Student: Which surface of the target does this nanobody cover?

Tutor: The target is a eukaryotic glutaredoxin domain-containing protein, and the nanobody covers a largely hydrophobic patch where a helix meets neighboring strands, with polar residues at its edges. The structures are predicted, and every effect reflects a computed interface score rather than a measurement.

Student: The target sequence is: MVFSKSYCPYCKATKTLLRDMNATFEVYELDKESDGSAIQDALEEISNQRTVPNVFIGQKHIGGNSDLQALKKTALPGMLQKANAL

The starting nanobody is: QVQLVESGGGLVQPGGSLRLSCVDSRSIDDAVLMNWYRQAPGKERELVAALILESLPLYADSVKGRFTISRDNAKNTVYLQMRDLKPEDTAVYYCNLVRRGESEGTPWGQGTQVTVSS

Here is the predicted structure of the unmutated complex.
Amino acid sequence: MVFSKSYCPYCKATKTLLRDMNATFEVYELDKESDGSAIQDALEEISNQRTVPNVFIGQKHIGGNSDLQALKKTALPGMLQKANAL
Amino acid sequence: QVQLVESGGGLVQPGGSLRLSCVDSRSIDDAVLMNWYRQAPGKERELVAALILESLPLYADSVKGRFTISRDNAKNTVYLQMRDLKPEDTAVYYCNLVRRGESEGTPWGQGTQVTVSS
């Protein structure tokens, strides 16, 4: 799951990485719906991250684009396989 | 009225279990965010569980592994299953929902009291 804003370049980078790995993932564009700010508030309180992209794999909070990119050659493929995203 | 009704609280011993219910008079099918908060005396209300987009349950660290949020759309009900209850879980528990396209959640109800004491 990727919480995103449609205009955000880091959100695009995150989607590109996951797509290039052939991962299955869902995207919610927080800027496209009036409920986006309420979801973002809940994410901030529970995950301690308000910024986008905000990435969850297998219900585990991964973080933003930099966190995901740091994992791509190490733990990320295994996390995606365990979540049936590969 | 647009008001959620919380129920299922009570007095329970440490280690015990309770299941809280939150019933909406309207359908919950279009809810994109379902929250459970708690407020202990003298403390601020805190979010303890959230169900986002029907598929992503998130929990505060203090309750992770012990609480489970779920929904039953046929009954217009959100549940909070609480296990291994501790004295620090003592609070009034509130739910609220955010529906698709709405910027604000439902009004706060009266809440349901959970007391964990030997």
């Amino acid at each position: 799951m990727v919480f995103s804003k449609s205009y955000c370049p880091y959100c695009k980078a995150t989607k590109t990485l996951l797509r290039d790995m052939n991962a299955t993932f869902e995207v919610y564009e927080l800027d496209k719906e009036s409920d986006g700010s309420a979801i973002q508030d809940a994410l901030e309180e529970i995950s301690n991250q308000r910024t986008v992209p905000n990435v969850f794999i297998g219900q585990k909070h991964i973080g933003g684009n930099s966190d995901l990119q740091a994992l791509k050659k190490t733990a990320l493929p295994g996390m995606l396989q365990k979540a049936n995203a590969l | 009225q647009v008001q959620l009704v919380e129920s299922g609280g009570g007095l329970v011993q440490p280690g015990g279990s309770l299941r809280l219910s939150c019933v909406d008079s309207r359908s919950i099918d279009d809810a994109v965010l379902m929250n459970w908060y708690r407020q202990a005396p003298g403390k601020e209300r805190e979010l303890v569980a959230a169900l986002i987009l029907e598929s992503l349950p998130l929990y505060a660290d203090s309750v992770k592994g012990r609480f489970t949020i779920s929904r039953d759309n046929a009954k217009n009900t959100v549940y909070l299953q609480m296990r291994d209850l501790k004295p620090e879980d003592t609070a009034v528990y509130y739910c609220n929902l955010v529906r698709r396209g709405e910027s604000e959640g439902t009004p706060w109800g009266q809440g349901t009291q959970v007391t964990v004491s030997s």

Both are numbered sequentially, without an antibody scheme. The first design is Asn35Ile/Ile52Ser/Pro57Gly/Gly101Asp. Binder Asn35 grazes target Ala42, Ile52 rests on target Phe3 and Leu43, Pro57 meets target Gln59, and Gly101 makes backbone hydrogen bonds with target Ser34 and Asp35. What happens?

Tutor: It is far inferior to the start by the score, and cannot be placed reliably. A small, polar serine may suit the hydrophobic patch poorly, but the other mutations could also matter.

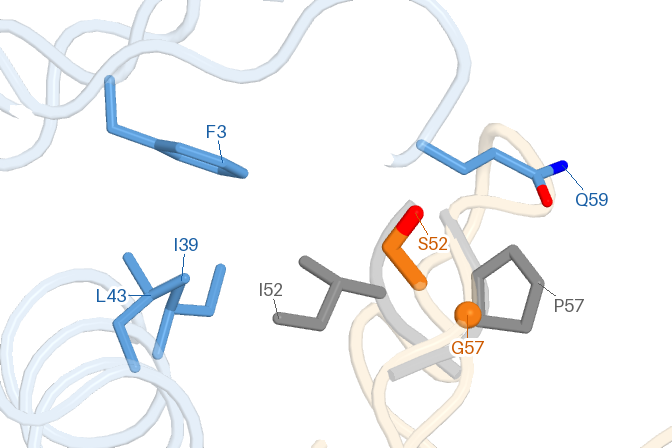
Ile52Ser/Pro57Gly overlaid on the earlier pose near target Phe3, Leu43 and Gln59, with old side chains gray, new ones orange and target residues blue. Throughout, dashed lines are the polar contacts of just the one model drawn; only those that persist from model to model count as bonds in the text.

Student: What about Val32Thr/Ala50Val? Val32 in CDR1 touches target Asp35 and Ile39, while Ala50 in CDR2 has no steady partner.

Tutor: Superior by the score, it becomes the incumbent, the design that further mutations build on. Thr32 hydrogen-bonds to target Asp35, and Val50 reaches target Ile46. A hydroxyl suits a carboxylate and extra methyl groups suit an isoleucine, so either may help.

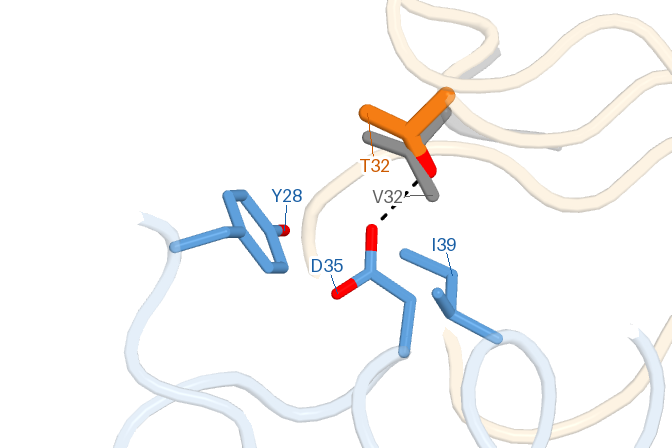
Val32Thr beside target Tyr28, Asp35 and Ile39.

Student: And Leu56Met/Glu102Tyr? Leu56 lies against target Phe3, Phe56 and Gln59, and Glu102 shares a backbone hydrogen bond with target Asp35.

Tutor: The score is about level, so the incumbent stays. Met56 trades target Gln59 for Met1, and Tyr102 keeps the backbone bond. Methionine probably supplies similar hydrophobic cover.

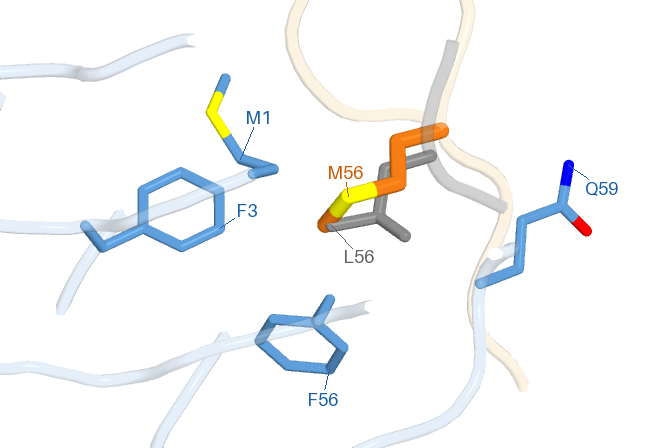
Leu56Met among target Met1, Phe3, Phe56 and Gln59.

Student: How does Pro57Asn/Gly105Pro fare? Pro57 touches target Gln59, and Gly105 has no lasting contact.

Tutor: It is superior by the score, and both mutations carry forward. Binder Asn57 and Ser55 now make backbone hydrogen bonds to target Gln59. Replacing proline frees a backbone NH, a plausible benefit, though Pro105 could contribute without a contact.

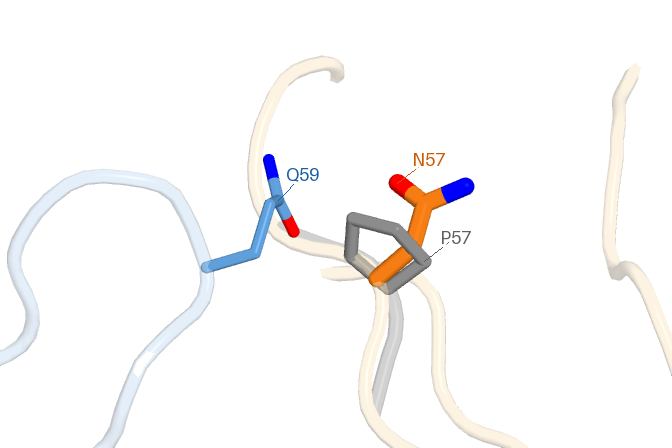
Pro57Asn beside target Gln59.

Student: Next is Thr32Phe/Asn57Asp/Tyr59Val/Gly101Thr. Thr32 and Asn57 bond to target Asp35 and Gln59 respectively, while Tyr59 brushes target Ile46 and Gly101 target Ser34.

Tutor: By the score, it is far inferior. Phe32 lies against target Asp35, Ala38 and Ile39 without threonine's hydrogen bond. That loss may matter, although Asp57 still bonds to target Gln59 and binder Arg100 gains a salt bridge to target Asp35. No single cause is isolated.

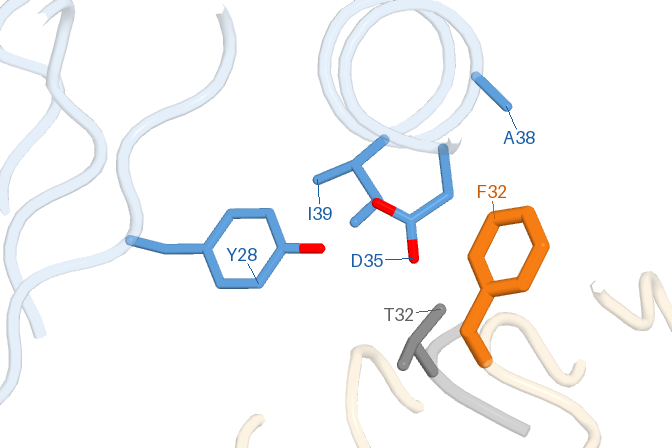
Thr32Phe near target Asp35, Ala38 and Ile39.

Student: What of Ile52Val/Leu53Trp? In the incumbent, Ile52 contacts target Phe3, Ile39 and Leu43, and Leu53 contacts target Met1 and Tyr28.

Tutor: This design is inferior by the score. Val52 retains only target Phe3, and Trp53 only target Tyr28. Valine seems too short to reach the helix, and tryptophan's bulk adds no partner.

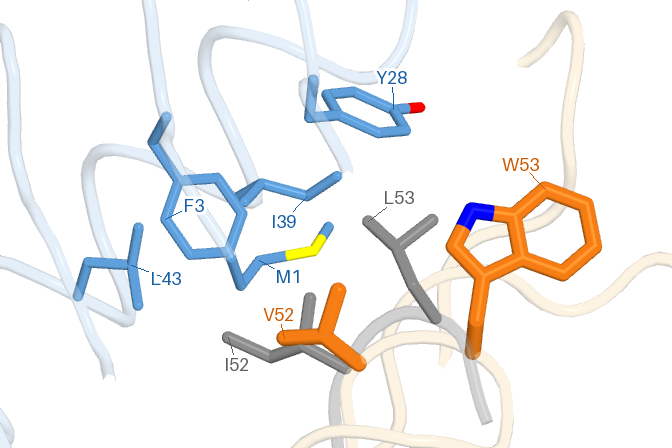
Ile52Val/Leu53Trp with target Met1, Phe3, Tyr28, Ile39 and Leu43.

Student: And Met34Leu/Asn57Tyr/Glu102Gln/Glu104Arg? Asn57 and Glu102 make backbone bonds to target Gln59 and Asp35 respectively; the other two lack steady contacts.

Tutor: It proves superior by the score and becomes the incumbent. Both bonds persist, and Leu34 and Arg104 find no steady partner, so the contacts do not explain the gain.

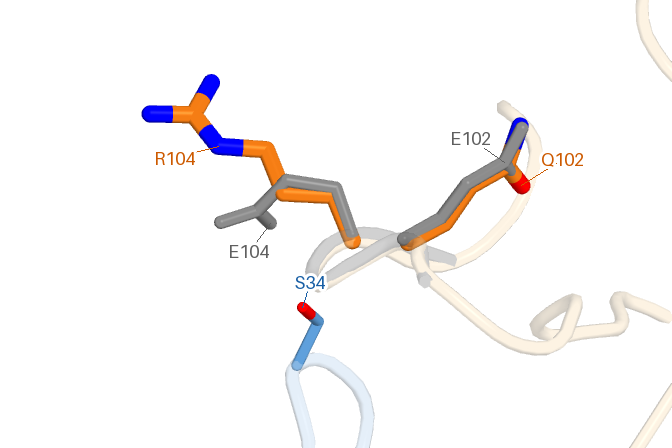
Glu102Gln/Glu104Arg with target Ser34.

Student: Consider Ile52Leu/Leu58Ile/Tyr59His/Ser103Leu. Ile52 sits on target Phe3, Ile39 and Leu43, and Leu58 on target Ile46 and Phe56. Tyr59 skims target Ile46, and Ser103 target Ser34 and Ala38.

Tutor: The result is inferior by the score, though all four positions keep their partners. Side-chain branching may affect the fit, but the contacts leave that open.

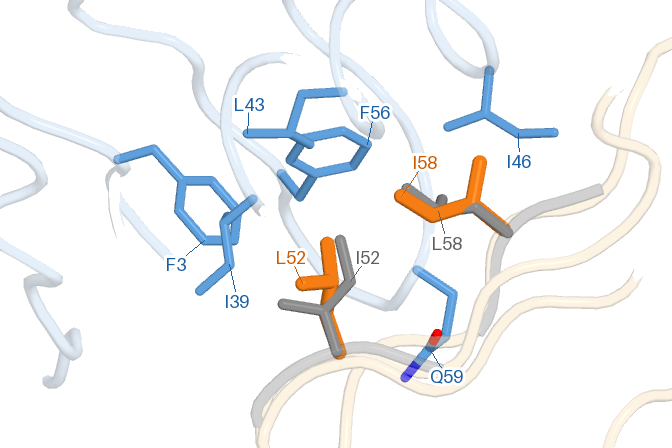
Ile52Leu/Leu58Ile against target Phe3, Ile39, Leu43, Ile46 and Phe56.

Student: What about Leu53Trp/Leu56Val? Leu53 meets target Met1 and Tyr28, and Leu56 target Phe3, Phe56 and Gln59.

Tutor: That pair is far inferior by the score. Trp53 loses target Met1, and Val56 shifts from target Gln59 to Met1. Binder Tyr57 now leans on target Gln59, but both it and Ser55 lose their backbone bonds there, suggesting that CDR2 sits less well.

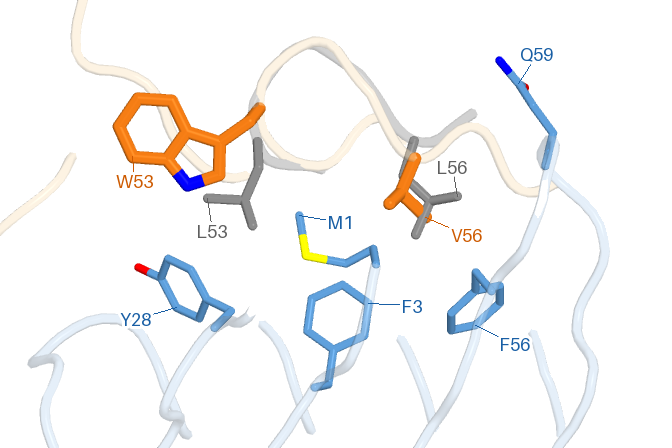
Leu53Trp/Leu56Val with target Met1, Phe3, Tyr28, Phe56 and Gln59.

Student: And Asn35Ser/Leu53Phe/Leu58Phe/Tyr59His? Leu53 covers target Met1 and Tyr28, and Leu58 target Ile46 and Phe56. Asn35 grazes target Ala42, and Tyr59 target Ile46.

Tutor: It comes out far inferior by the score, in a different pose. Phe53 moves to target Phe56 and Gln59, and Phe58 to target Ala42, Glu45 and Ile46. Perhaps a ring does not fit where Leu58 sits.

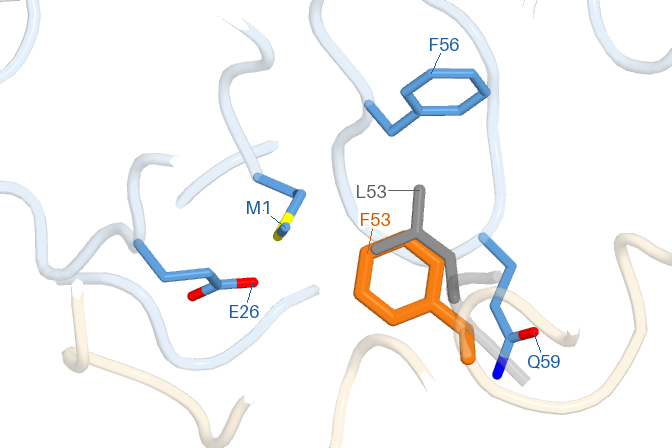
Leu53Phe near target Met1, Phe56 and Gln59, with the old binder overlaid on the new pose.

Student: How about Leu33Tyr/Ile52Val? Leu33 nestles against target Ala38, Ile39 and Ala42, and Ile52 against target Phe3, Ile39 and Leu43.

Tutor: By the score, this is far inferior. Tyr33 loses target Ala38, Val52 keeps only target Phe3, and binder Val50 leaves target Ile46. New backbone bonds from CDR3 to target Ser34 apparently cannot offset the poorer packing along the helix.

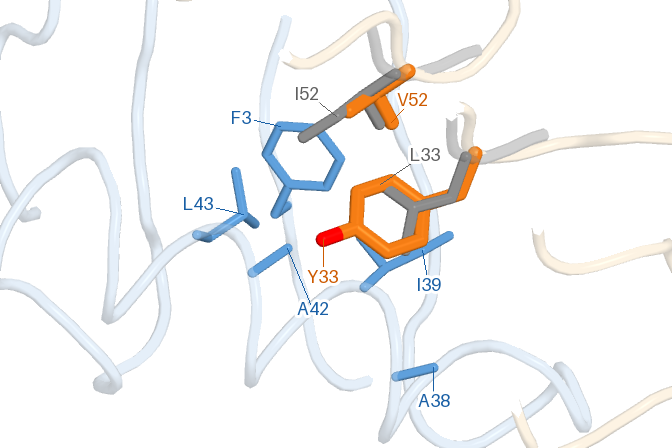
Leu33Tyr/Ile52Val with target Phe3, Ala38, Ile39, Ala42 and Leu43.

Student: Next comes Leu53Phe/Gly101Lys. Leu53 touches target Met1 and Tyr28, and Gly101 just reaches target Ser34.

Tutor: It roughly ties by the score and is not kept. Phe53 adds target Phe3 and Ile39, while Lys101 still only brushes target Ser34. Binder Ile52 loses target Ile39, so the ring may merely redistribute the packing.

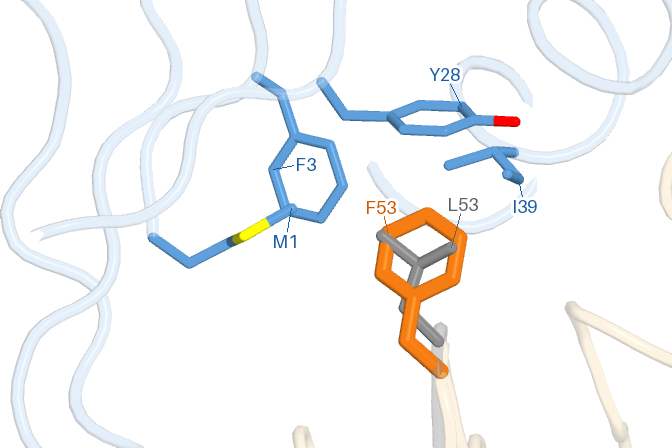
Leu53Phe among target Met1, Phe3, Tyr28 and Ile39.

Student: And Leu53Phe/Leu56Lys, replacing that same leucine and the one on target Phe3, Phe56 and Gln59?

Tutor: This one is far inferior by the score. Phe53 has the same partners as in the previous design, but Lys56 touches only target Met1. Lysine is therefore the likely cause, its charge being ill suited to two aromatic rings.

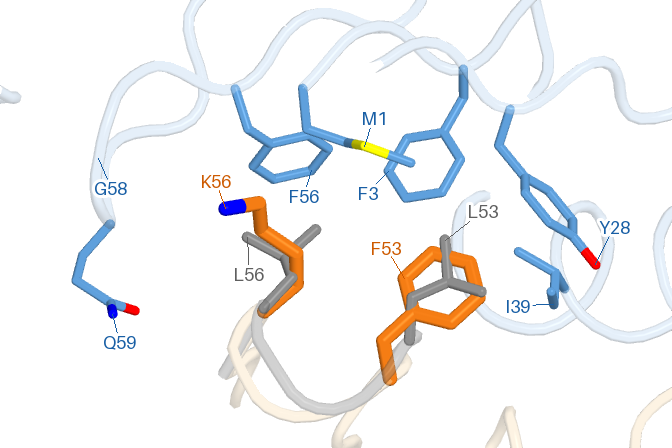
Leu53Phe/Leu56Lys near target Met1, Phe3, Tyr28, Phe56 and Gln59.

Student: What does Asn35His/Ile52Thr/Leu56Tyr/Tyr57Val do? Ile52 and Leu56 cover the patch around target Phe3, Asn35 skims target Ala42, and Tyr57 bonds to target Gln59.

Tutor: It is far inferior by the score, and its placement is uncertain. Hydroxyls on the hydrophobic patch might be costly, but there are no dependable contacts to check.

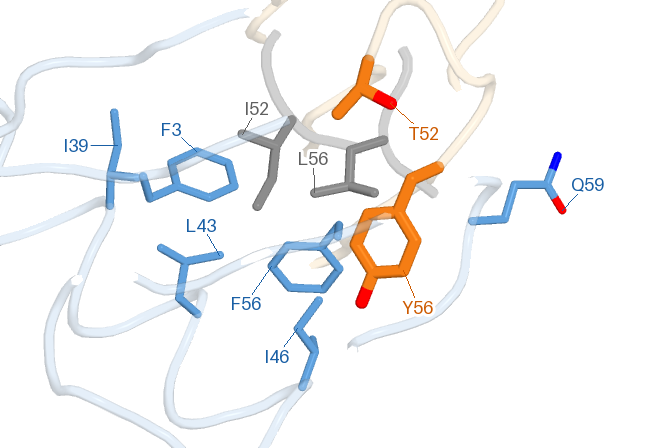
Ile52Thr/Leu56Tyr with target Phe3, Ile39, Leu43 and Phe56.

Student: And Ile52Met/Leu56Glu/Leu58Trp/Val98Thr? Ile52 and Leu56 share target Phe3, Leu58 meets target Ile46 and Phe56, and Val98 target Asp35 and Ala38.

Tutor: The score marks it as far inferior, and no trustworthy arrangement emerges. Burying glutamate or accommodating tryptophan could each be difficult.

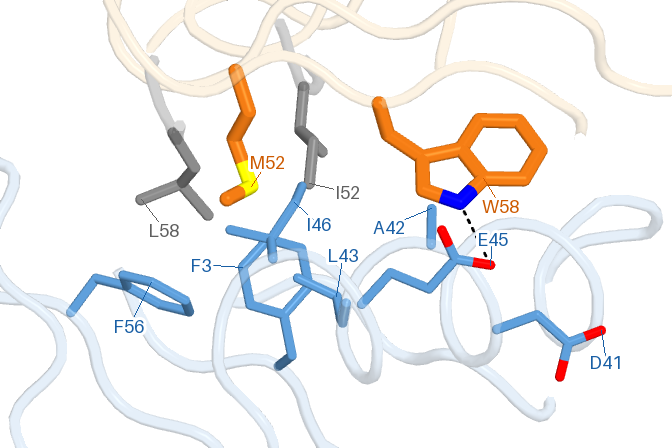
Ile52Met/Leu58Trp near target Phe3, Leu43, Ile46 and Phe56.

Student: What about Leu33Val/Ile52Trp? Both old residues touch target Ile39, with Leu33 also on target Ala38 and Ala42, and Ile52 on target Phe3 and Leu43.

Tutor: Far inferior by the score, it has no reliable position on the target. Valine may leave a gap, while tryptophan may crowd its neighbors.

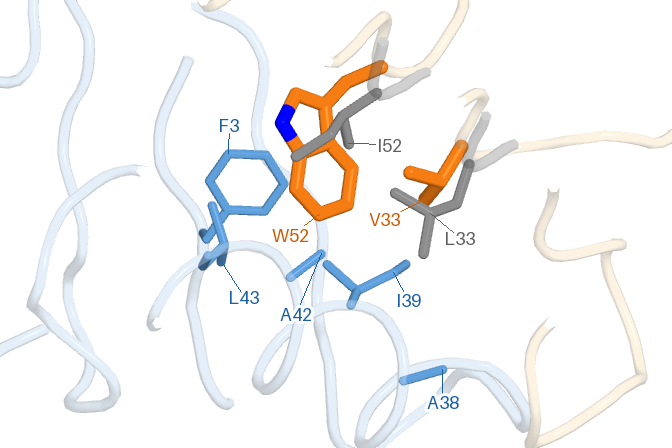
Leu33Val/Ile52Trp with target Phe3, Ala38, Ile39, Ala42 and Leu43.

Student: How does Leu33Lys/Ser55Ile do? Leu33 lies on the target helix, and Ser55 has its backbone bond to target Gln59.

Tutor: It is far inferior by the score, with the pose unresolved. Lysine would bring charge to a nonpolar helix face, though Ile55 could also disturb CDR2.

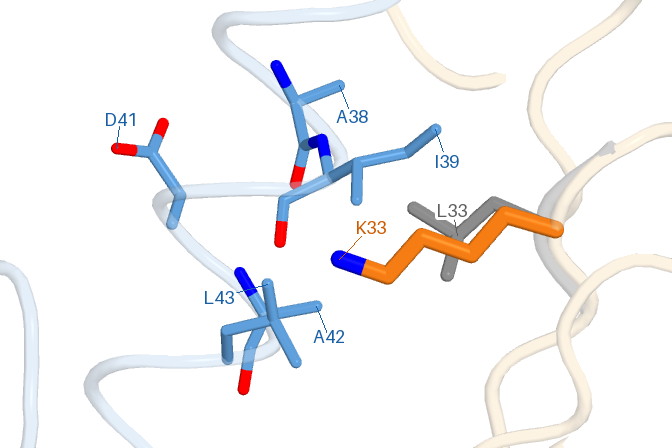
Leu33Lys overlaid on the earlier pose near target Ala38, Ile39, Ala42 and Leu43.

Student: And Leu33Lys/Tyr57Leu, changing that helix contact and the other residue bonded to target Gln59?

Tutor: This too is far inferior by the score and cannot be placed with confidence. The shared lysine is the natural suspect, although it never appears alone.

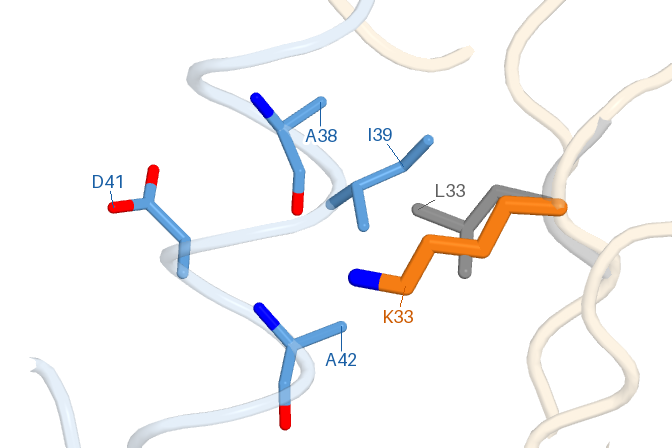
Leu33Lys superimposed on the earlier pose beside target Ala38, Ile39, Asp41 and Ala42.

Student: What of Leu33His/Ser103Thr? Leu33 contacts target Ala38, Ile39 and Ala42, while Ser103 grazes target Ser34 and Ala38.

Tutor: By the score, it is far inferior. His33 loses target Ala42 and binder Val98 loses target Asp35, although Thr103 settles against target Ser34, which also gains backbone bonds from CDR3. A polar ring probably replaces leucine poorly here.

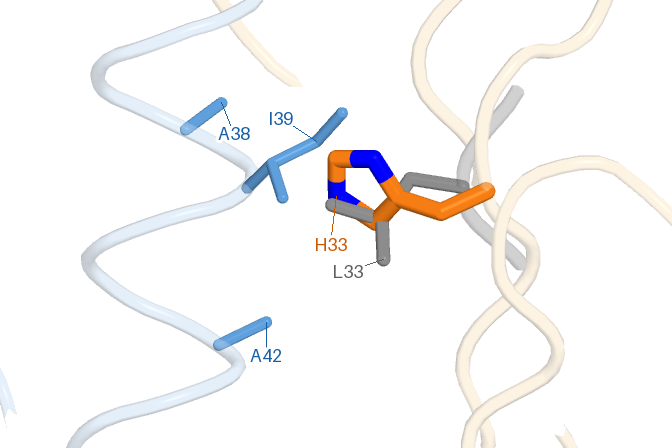
Leu33His beside target Ala38, Ile39 and Ala42.

Student: Which design is best overall?

Tutor: The one carrying Val32Thr/Met34Leu/Ala50Val/Pro57Tyr/Glu102Gln/Glu104Arg/Gly105Pro. It is far superior to the start by the score, with a confidently predicted interface. Its sequence is: QVQLVESGGGLVQPGGSLRLSCVDSRSIDDATLLNWYRQAPGKERELVAVLILESLYLYADSVKGRFTISRDNAKNTVYLQMRDLKPEDTAVYYCNLVRRGQSRPTPWGQGTQVTVSS

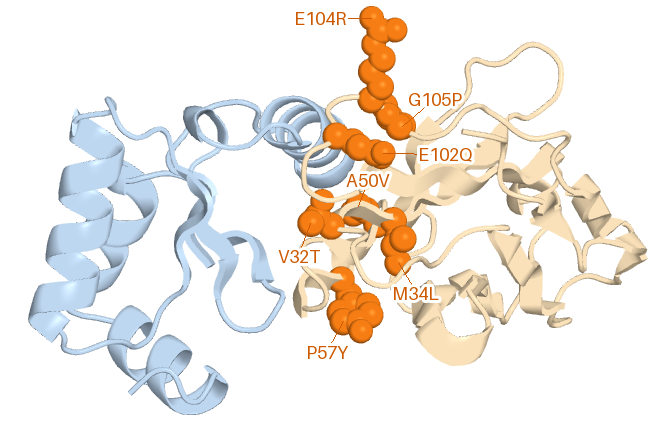
The final complex, with the target pale blue, the binder pale orange and side chains that differ from the start as orange spheres.

Student: So what does this target want from a binder?

Tutor: The predictions favor an aliphatic center. Binder Leu33, Leu47, Val50 and Val98 line the target helix, Ile52 and Leu58 span helix and strands, and Leu56 covers target Phe3 and Phe56. Methionine appears tolerated at binder position 56, as does phenylalanine in place of Leu53.

At the edges they favor hydrogen bonds: Thr32 and the Gln102 backbone to target Asp35, and backbone bonds from Ser55 and a non-proline residue 57 to target Gln59.

They disfavor designs that replace Leu33 or Ile52, put charge at binder position 56, tryptophan at 53, or a ring at 32 or 58. Because the mutations come in groups, each of these preferences remains an inference.